# Substitution analysis of a minibinder against a MarR-type protein

The target is a MarR-type helix-turn-helix domain protein from Bacillota. The site is a largely helical surface with adjoining loops, where nonpolar side chains lie among charged ones.

Target sequence: MDNSNLKFQGAEAISMFCRLNINAKRNLPVRPGEMGLLILIVKNENHITPVMAADFFKVSKPMIATMVKSLLKQGYIKKIPSKEDKRSFIISPEEKAVELVNSTYAEYIRLIELLLKGMGEKKYIKFINLMEEANEILMEGKN

The starting design is a 69-residue minibinder with two helices: SSSSSNEIVKSMLSEMQKQLYERIIEIAKNSNLSKEEIKKLIEEVEDFIMYNGALLLLVLSERKKKKKK

Folding the sequences together gives this model.
């Protein structure tokens, strides 16, 4: 049994798993980062400014500004003047953004349910435990 | 409710961003990528991290709702 063959099999399996999850996101009507911004806005009850979003995601303010411009154009959000800082605005979601966030969560959970049903509870639990062990190994290796 | 989940996700995003930028700098040093190509790579990876970080926020928020009931 060749360790090189096992390494290639592992690389192929991990690559395919990642690709299948990315392909599930191909039908998003917005860019992945824009979807992330919408989730933050919806889950924080309309209290998010561009500065707060940039801080939360650790990305530049120009990047957030570009996403806000795109989402405004597509009708997912609106700007509400901030009472606390007149130079800023609150990013407020339109109903279609709330609906998109809810359906995105439902699709994510549906994928988890597919794995649970397909593998069965015993195999699924073993799979998750091995994934957690792998994550710990990879996290320790980076430190 | 959402404050605790926000802090967990922010902490994980901060760690991921730090390691990501270190890898991008390493790649840039070892290749002939243009400034524009490096900028595009950073934006694509930040897109990915933002979406996956936000998905974790969704999961944590929904778990917290279930515990309350």
């Amino acid at each position: 049994m060749d360790n090189s063959n096992l390494k290639f099999q592992g690389a192929e399996a991990i690559s395919m798993f990642c690709r299948l999850n990315i392909n599930a996101k191909r039908n998003l009507p917005v860019r992945p980062g824009e979807m992330g911004l919408l989730i933050l806005i919806v889950k924080n009850e309309n209290h998010i400014t561009p500065v707060m979003a940039a801080d939360f995601f650790k990305v530049s303010k120009p990047m957030i500004a570009t996403m806000v411009k795109s989402l405004l154009k597509q009708g997912y959000i609106k700007k509400i003047p901030s009472k606390e800082d007149k130079r800023s605005f609150i990013i407020s979601p339109e109903e279609k953004a709330v609906e998109l966030v809810n359906s995105t969560y439902a699709e994510y959970i549906r994928l988890i349910e597919l794995l649970l049903k397909g593998m069965g509870e015993k195999k699924y639990i073993k799979f998750i435990n091995l994934m957690e062990e792998a994550n710990e190994i990879l996290m320790e290796g980076k430190n | 409710s959402s404050s605790s989940s926000n802090e967990i996700v922010k902490s994980m995003l901060s760690e991921m961003q730090k390691q990501l930028y270190e890898r991008i700098i390493e790649i840039a040093k070892n290749s002939n990528l243009s400034k524009e190509e490096i900028k595009k790579l950073i934006e694509e990876v930040e897109d990915f991290i933002m979406y996956n970080g936000a998905l974790l926020l969704l999961v944590l928020s929904e778990r917290k709702k279930k515990k309350k009931k």

All structures and binding outcomes are predictions from modelled interfaces, not measurements. Each step is compared with the parent sequence, the best design up to that point. Spelled-out residue names denote the binder; three-letter names denote the target unless marked otherwise.

## 1. Positions 51, 55 and 62

The substitutions, all in helix 2, are tyrosine 51 to phenylalanine, leucine 55 to valine and glutamate 62 to aspartate. The tyrosine lies against Lys25, Leu28, Pro32, Met35 and Thr104, the leucine grazes the target, and the glutamate pairs with Lys43. Grafting these onto the parent sequence loosens its predicted grip. Valine reaches Tyr108, but phenylalanine loses Thr104, and the shorter aspartate trades its salt bridge for a hydrogen bond to Tyr105, perhaps a poor exchange.

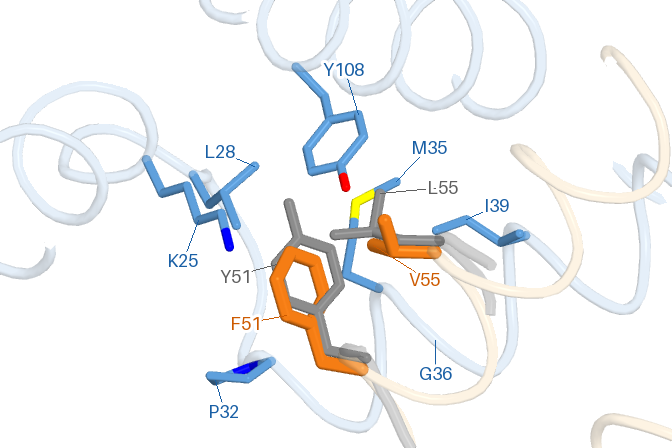
Tyrosine 51 to phenylalanine and leucine 55 to valine near Pro32, Met35 and Tyr108, with old side chains gray, new ones orange and target residues blue. Only one of the repeated predictions is pictured each time, with dashes for its possible hydrogen bonds; the description keeps to bonds found in a majority of the models.

## 2. Positions 10, 14 and 54

This step changes lysine 10 to leucine, serine 14 to threonine and alanine 54 to threonine. In helix 1, the lysine pairs with Asp55 and the serine brushes Lys58; in helix 2, the alanine sits against Gly36, Ile39 and Phe57. These substitutions greatly weaken predicted binding. No reliable pose emerges, though crowding by the branched threonine 54 is one possible cause.

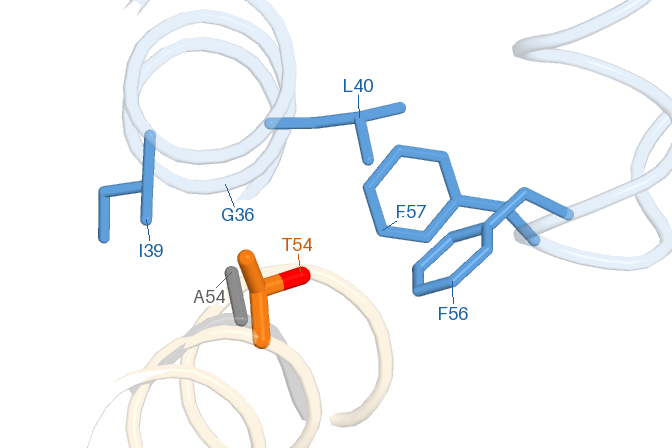
Alanine 54 to threonine near Gly36, Ile39 and Phe57.

## 3. Positions 13, 47 and 51

Here the changes are leucine 13 to alanine, aspartate 47 to glutamate and tyrosine 51 to phenylalanine. The leucine covers Phe56 and Phe57, the aspartate engages Arg31 and the Gly33 backbone, and the tyrosine adjoins Met35. The net effect is to reduce computed binding. Glutamate extends to Pro32, Met63 and Met67, but phenylalanine again loses Thor104-side packing and alanine reaches neither aromatic ring, losses that probably outweigh the gain.

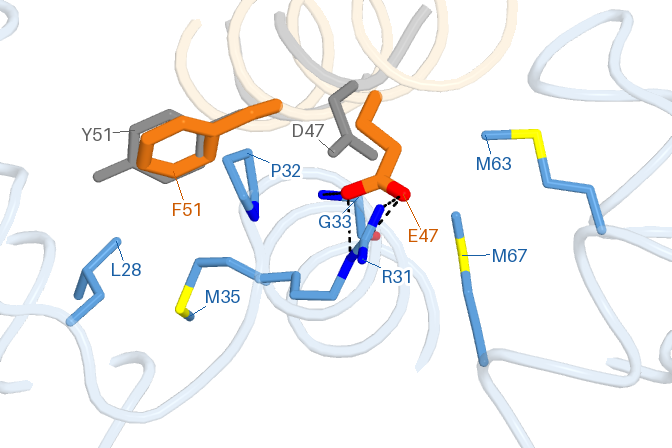
Tyrosine 51 to phenylalanine and aspartate 47 to glutamate near Arg31, Pro32 and Met35.

## 4. Positions 2, 54 and 55

The substitutions are serine 2 to tyrosine, alanine 54 to serine and leucine 55 to tryptophan. Only the alanine, beside Gly36, makes close contact. The outcome is a predicted loss of binding. The complex cannot be modelled with confidence; a buried hydroxyl at 54 or excess bulk at 55 could be responsible.

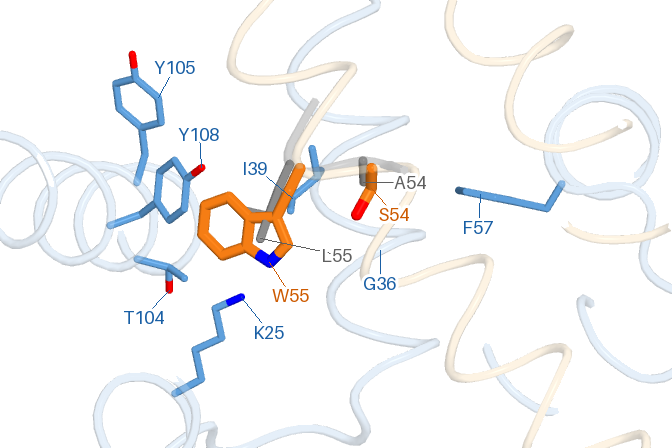
Alanine 54 to serine and leucine 55 to tryptophan near Gly36, Ile39 and Tyr108.

## 5. Positions 42, 47 and 58

This variant changes isoleucine 42 to valine, aspartate 47 to glutamate and leucine 58 to phenylalanine. The isoleucine makes no lasting contact, the aspartate pairs with Arg31, and the leucine touches Ile39, Lys43 and Tyr105. The computed verdict is neutral for binding. Phenylalanine adds Val101, while glutamate gains packing but loses the salt bridge, so the effects may cancel.

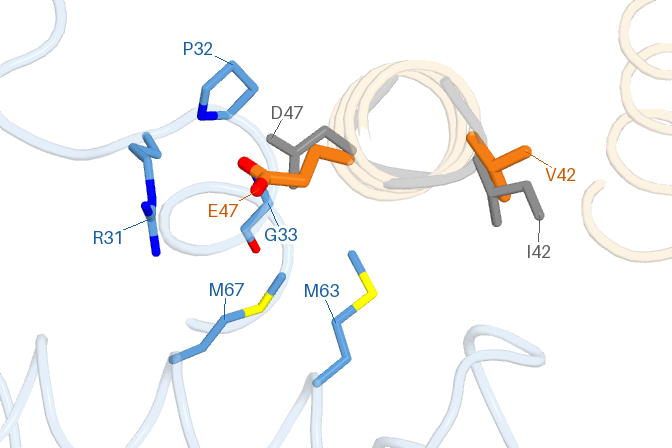
Aspartate 47 to glutamate and isoleucine 42 to valine, with Arg31, Pro32 and Met67.

## 6. Positions 10, 47 and 58

The changes are lysine 10 to methionine, aspartate 47 to glutamate and leucine 58 to tyrosine. The old residues contact Asp55, Arg31 and Ile39, respectively. This variant is predicted to bind worse. Glutamate keeps its salt bridge and tyrosine reaches Val101, but methionine cannot pair with Asp55, and asparagine 6 and valine 9 leave the target. A loosened helix 1 is the likely cost.

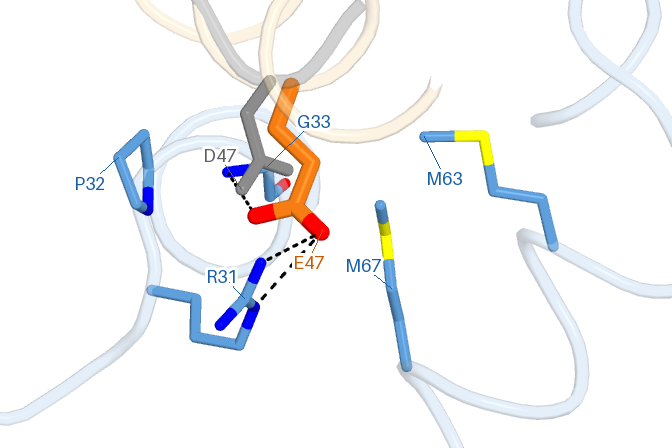
Aspartate 47 to glutamate near Arg31, Gly33 and Met67.

## 7. Positions 47, 48 and 55

This step changes aspartate 47 to glutamate, phenylalanine 48 to glutamate and leucine 55 to methionine. The aspartate pairs with Arg31, the phenylalanine has no steady partner, and the leucine skims Ile39, Thr104 and Tyr108. Together they tighten the modelled grip, and the variant becomes the parent sequence. Glutamate 47 retains Arg31 and adds Pro32 and Met67, glutamate 48 pairs with Lys25, and methionine rests on Tyr108. Two long acids plausibly suit this basic patch, though no substitution is isolated.

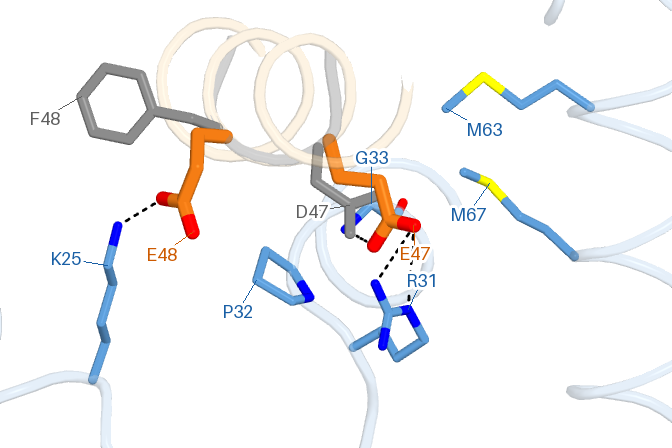
Aspartate 47 and phenylalanine 48 to glutamate near Lys25, Arg31 and Pro32.

## 8. Positions 10, 46 and 54

The substitutions are lysine 10 to arginine, glutamate 46 to glutamine and alanine 54 to glutamate. The lysine pairs with Asp55, the glutamate touches Val59 and Met63, and the alanine faces Gly36. The set weakens predicted binding. Arginine misses Asp55, and valine 9 and leucine 13 lose their aromatic partners. Glutamate 54 reaches Leu40 but puts a charge in nonpolar surroundings, which is probably unfavorable.

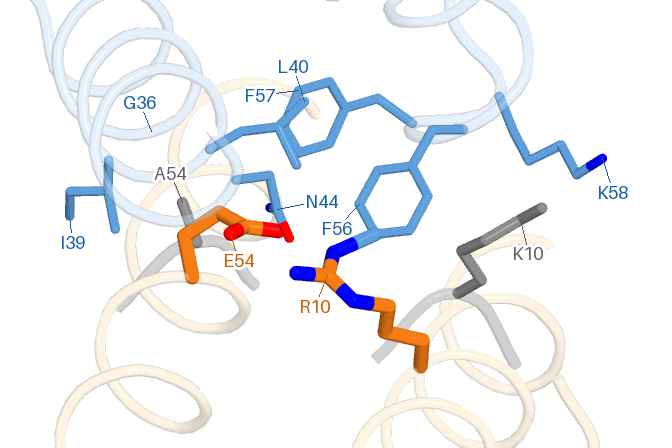
Alanine 54 to glutamate and lysine 10 to arginine near Gly36, Leu40 and Phe56.

## 9. Positions 10, 46 and 48

Here the changes are lysine 10 to glutamine, glutamate 46 to alanine and glutamate 48 to tyrosine, replacing partners of Asp55, Val59 and Lys25, respectively. Overall, they reduce computed binding. Glutamine hydrogen-bonds to Asp55, alanine keeps only Met63, and tyrosine touches only Pro32. The loss of both salt bridges is a likely explanation.

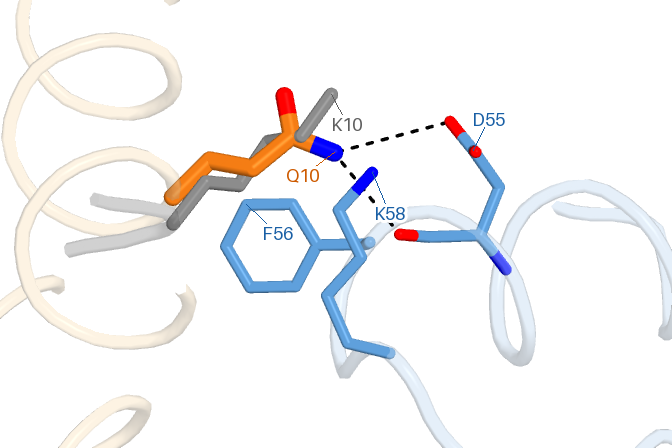
Lysine 10 to glutamine near Asp55, Phe56 and Lys58.

## 10. Positions 47, 48 and 57

This step changes glutamate 47 to aspartate, glutamate 48 to aspartate and leucine 57 to isoleucine. The acids pair with Arg31 and Lys25, and the leucine lies loosely near Phe56. The result is a predicted loss of binding. Both salt bridges survive and isoleucine meets Phe56, but packing on Pro32 and Met67 disappears, as do some helix 1 contacts. Side-chain length may therefore matter alongside charge.

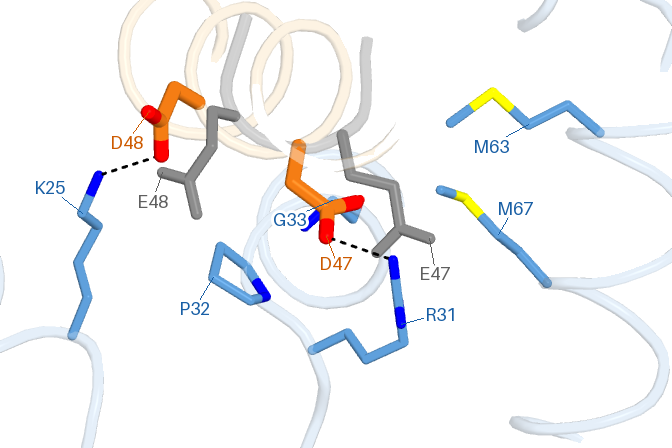
Glutamates 47 and 48 to aspartate near Lys25, Arg31 and Pro32.

## 11. Positions 50, 55 and 61

The substitutions are methionine 50 to phenylalanine, methionine 55 to tyrosine and serine 61 to tryptophan. Methionine 50 nestles among Gly33, Phe57, Val59 and Met67, methionine 55 meets Tyr108, and the serine brushes Lys43. The computed verdict is strongly destabilizing for binding. No dependable pose results, possibly because rigid rings cannot fit where smaller or flexible side chains do.

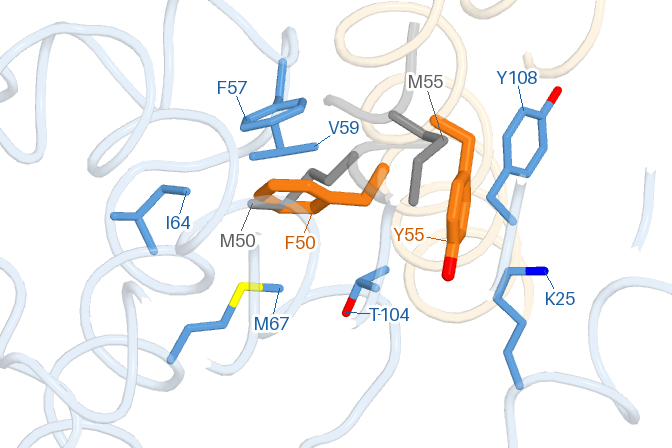
Methionine 50 to phenylalanine and methionine 55 to tyrosine near Phe57, Met67 and Tyr108.

## 12. Positions 10, 43 and 57

The changes are lysine 10 to leucine, glutamate 43 to aspartate and leucine 57 to isoleucine. The lysine pairs with Asp55; the other two make only glancing contact. The modelled interface binds worse. Leucine 10 and isoleucine 57 touch Phe56, but the salt bridge is gone and valine 9 and leucine 13 disengage, again suggesting that lysine helps seat helix 1.

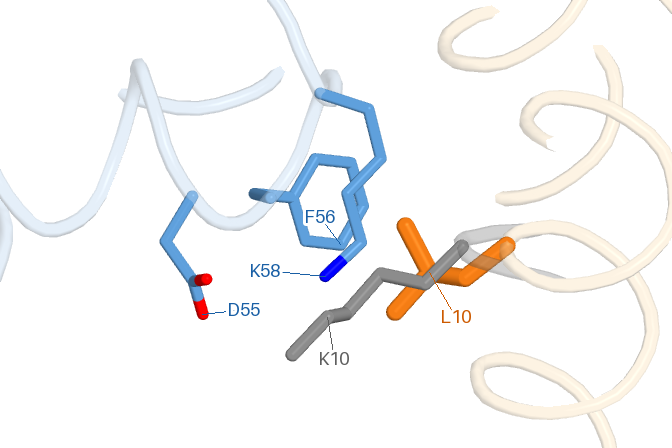
Lysine 10 to leucine near Asp55 and Phe56.

## 13. Positions 6, 19 and 43

This variant changes asparagine 6 to tyrosine, glutamine 19 to isoleucine and glutamate 43 to threonine. The asparagine hydrogen-bonds to Asn44 and touches Phe56, the glutamine touches Lys142, and the glutamate grazes Met63. Grafting these onto the parent sequence improves its predicted grip, and all are carried forward. Tyrosine spreads over Leu40, Asn44 and Phe56. Its broader packing may explain the gain, since neither other residue adds a contact.

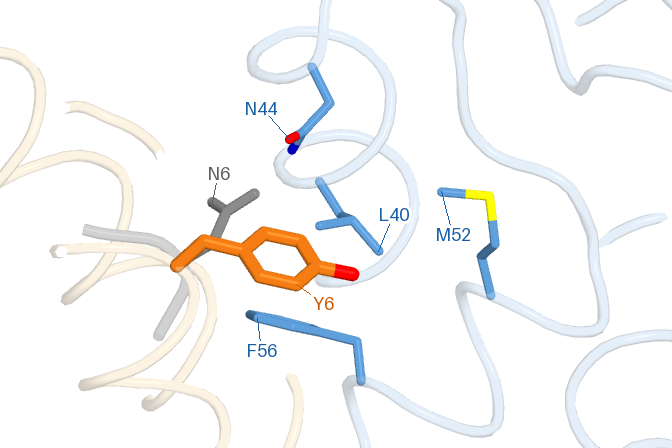
Asparagine 6 to tyrosine near Leu40, Asn44 and Phe56.

## 14. Positions 58, 59 and 61

The substitutions are leucine 58 to alanine, valine 59 to glutamine and serine 61 to alanine. The old residues touch Ile39, Tyr108 and, faintly, Lys43, respectively. The set leaves predicted binding essentially as it is. Alanine 58 loses Ile39 and glutamine only skims Tyr108, but tyrosine 51 gains Ile39 and methionine 55 gains Tyr105, perhaps compensating.

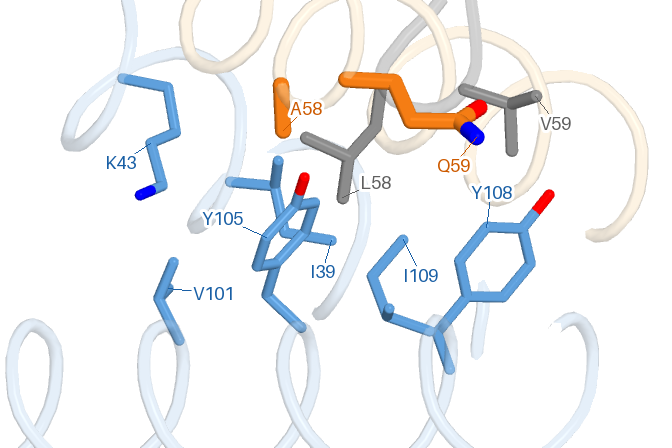
Leucine 58 to alanine and valine 59 to glutamine near Ile39, Tyr105 and Tyr108.

## 15. Positions 6, 55 and 61

Here the changes are tyrosine 6 to histidine, methionine 55 to leucine and serine 61 to alanine. The tyrosine covers Leu40, Asn44 and Phe56, the methionine meets Tyr108, and the serine lies near Lys43. The combination reduces computed binding. Histidine hydrogen-bonds to Asn44 but loses Leu40, and leucine falls short of Tyr108, so thinner packing is the probable cause.

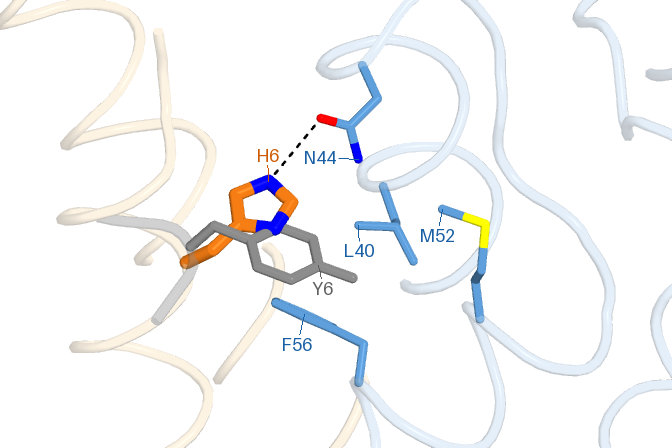
Tyrosine 6 to histidine near Leu40, Asn44 and Phe56.

## 16. Positions 8, 13 and 22

This step changes isoleucine 8 to tyrosine, leucine 13 to isoleucine and glutamate 22 to glutamine. Only the leucine engages the target, at Phe56 and Phe57. The outcome is a predicted gain in binding, and the variant becomes the parent sequence. Isoleucine 13 keeps both partners and the others remain unengaged, so the contacts do not explain the gain.

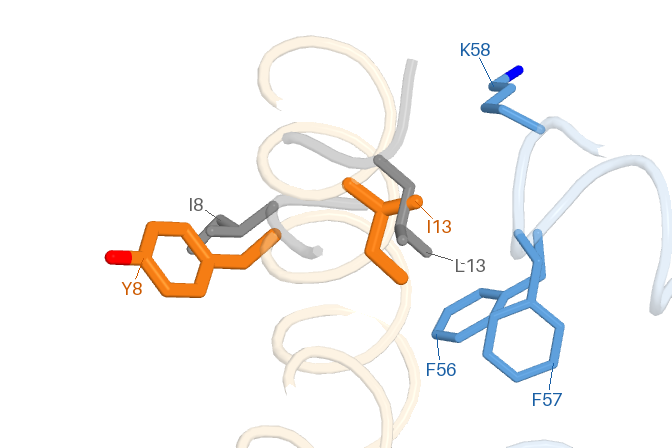
Leucine 13 to isoleucine and isoleucine 8 to tyrosine, with Phe56 and Phe57.

## 17. Positions 15, 32 and 46

The substitutions are glutamate 15 to lysine, asparagine 32 to glycine in the binder's loop, and glutamate 46 to glutamine. Only glutamate 46 touches the target, at Val59 and Met63. The computed verdict is neutral for binding. Glutamine preserves that packing, suggesting that charge is dispensable there.

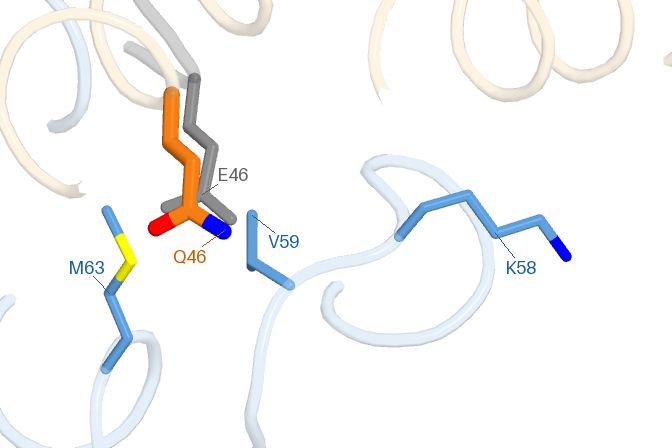
Glutamate 46 to glutamine near Val59 and Met63.

## 18. Positions 13, 17 and 51

The changes are isoleucine 13 to aspartate, glutamine 17 to lysine and tyrosine 51 to isoleucine. The isoleucine covers Phe56 and Phe57, the glutamine hydrogen-bonds to the Phe57 backbone, and the tyrosine touches Lys25, Pro32 and Met35. This variant is predicted to bind far worse. Aspartate abandons both rings, lysine bonds to the Lys58 backbone instead, and isoleucine 51 loses Lys25. An acid facing the aromatic patch is probably especially costly.

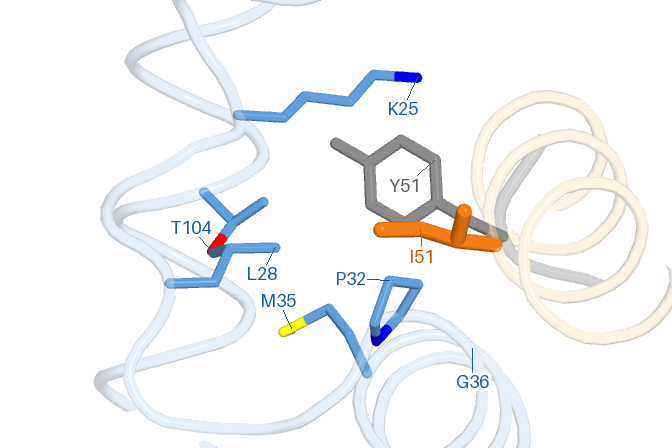
Tyrosine 51 to isoleucine near Lys25, Pro32 and Met35.

## Final design and preferences of the target

The best design combines the substitutions of steps 7, 13 and 16: SSSSSYEYVKSMISEMQKILYQRIIEIAKNSNLSKEEIKKLITEVEEEIMYNGAMLLLVLSERKKKKKK

It is predicted to bind far better than the starting design, with a confidently modelled interface.

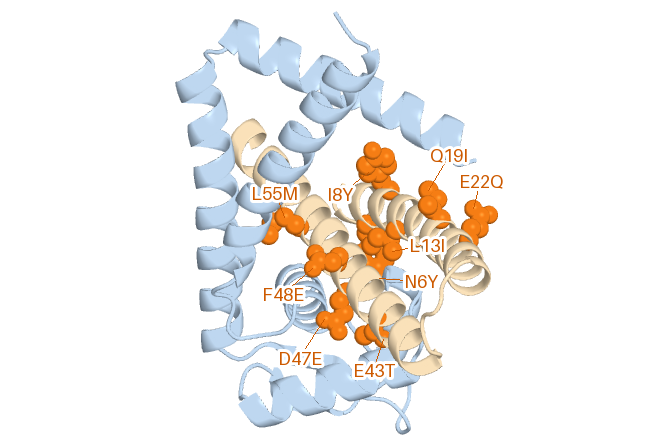
The final complex, with the target pale blue, the binder pale orange and side chains that differ from the start as orange spheres.

Because substitutions come in groups, individual preferences are inferences. On helix 1, the predictions favor nonpolar packing on Phe56 and Phe57 from tyrosine 6, valine 9 and isoleucine 13, flanked by lysine 10 pairing with Asp55 and glutamine 17 bonding to the Phe57 backbone.

On helix 2, they favor glutamates at 47 and 48, long enough to combine packing around Pro32 with salt bridges to Arg31 and Lys25. The center appears to want flexible methionine 50, aromatic tyrosine 51 and small alanine 54, followed by methionine 55 against Tyr108 and glutamate 62 against Lys43. Positions 46, 58 and 59 tolerate some variation.

The predictions argue against replacing lysine 10, placing a small or charged residue at 13, shortening the interface glutamates at 47, 48 and 62, enlarging alanine 54, or putting aromatic rings at 50 and 55.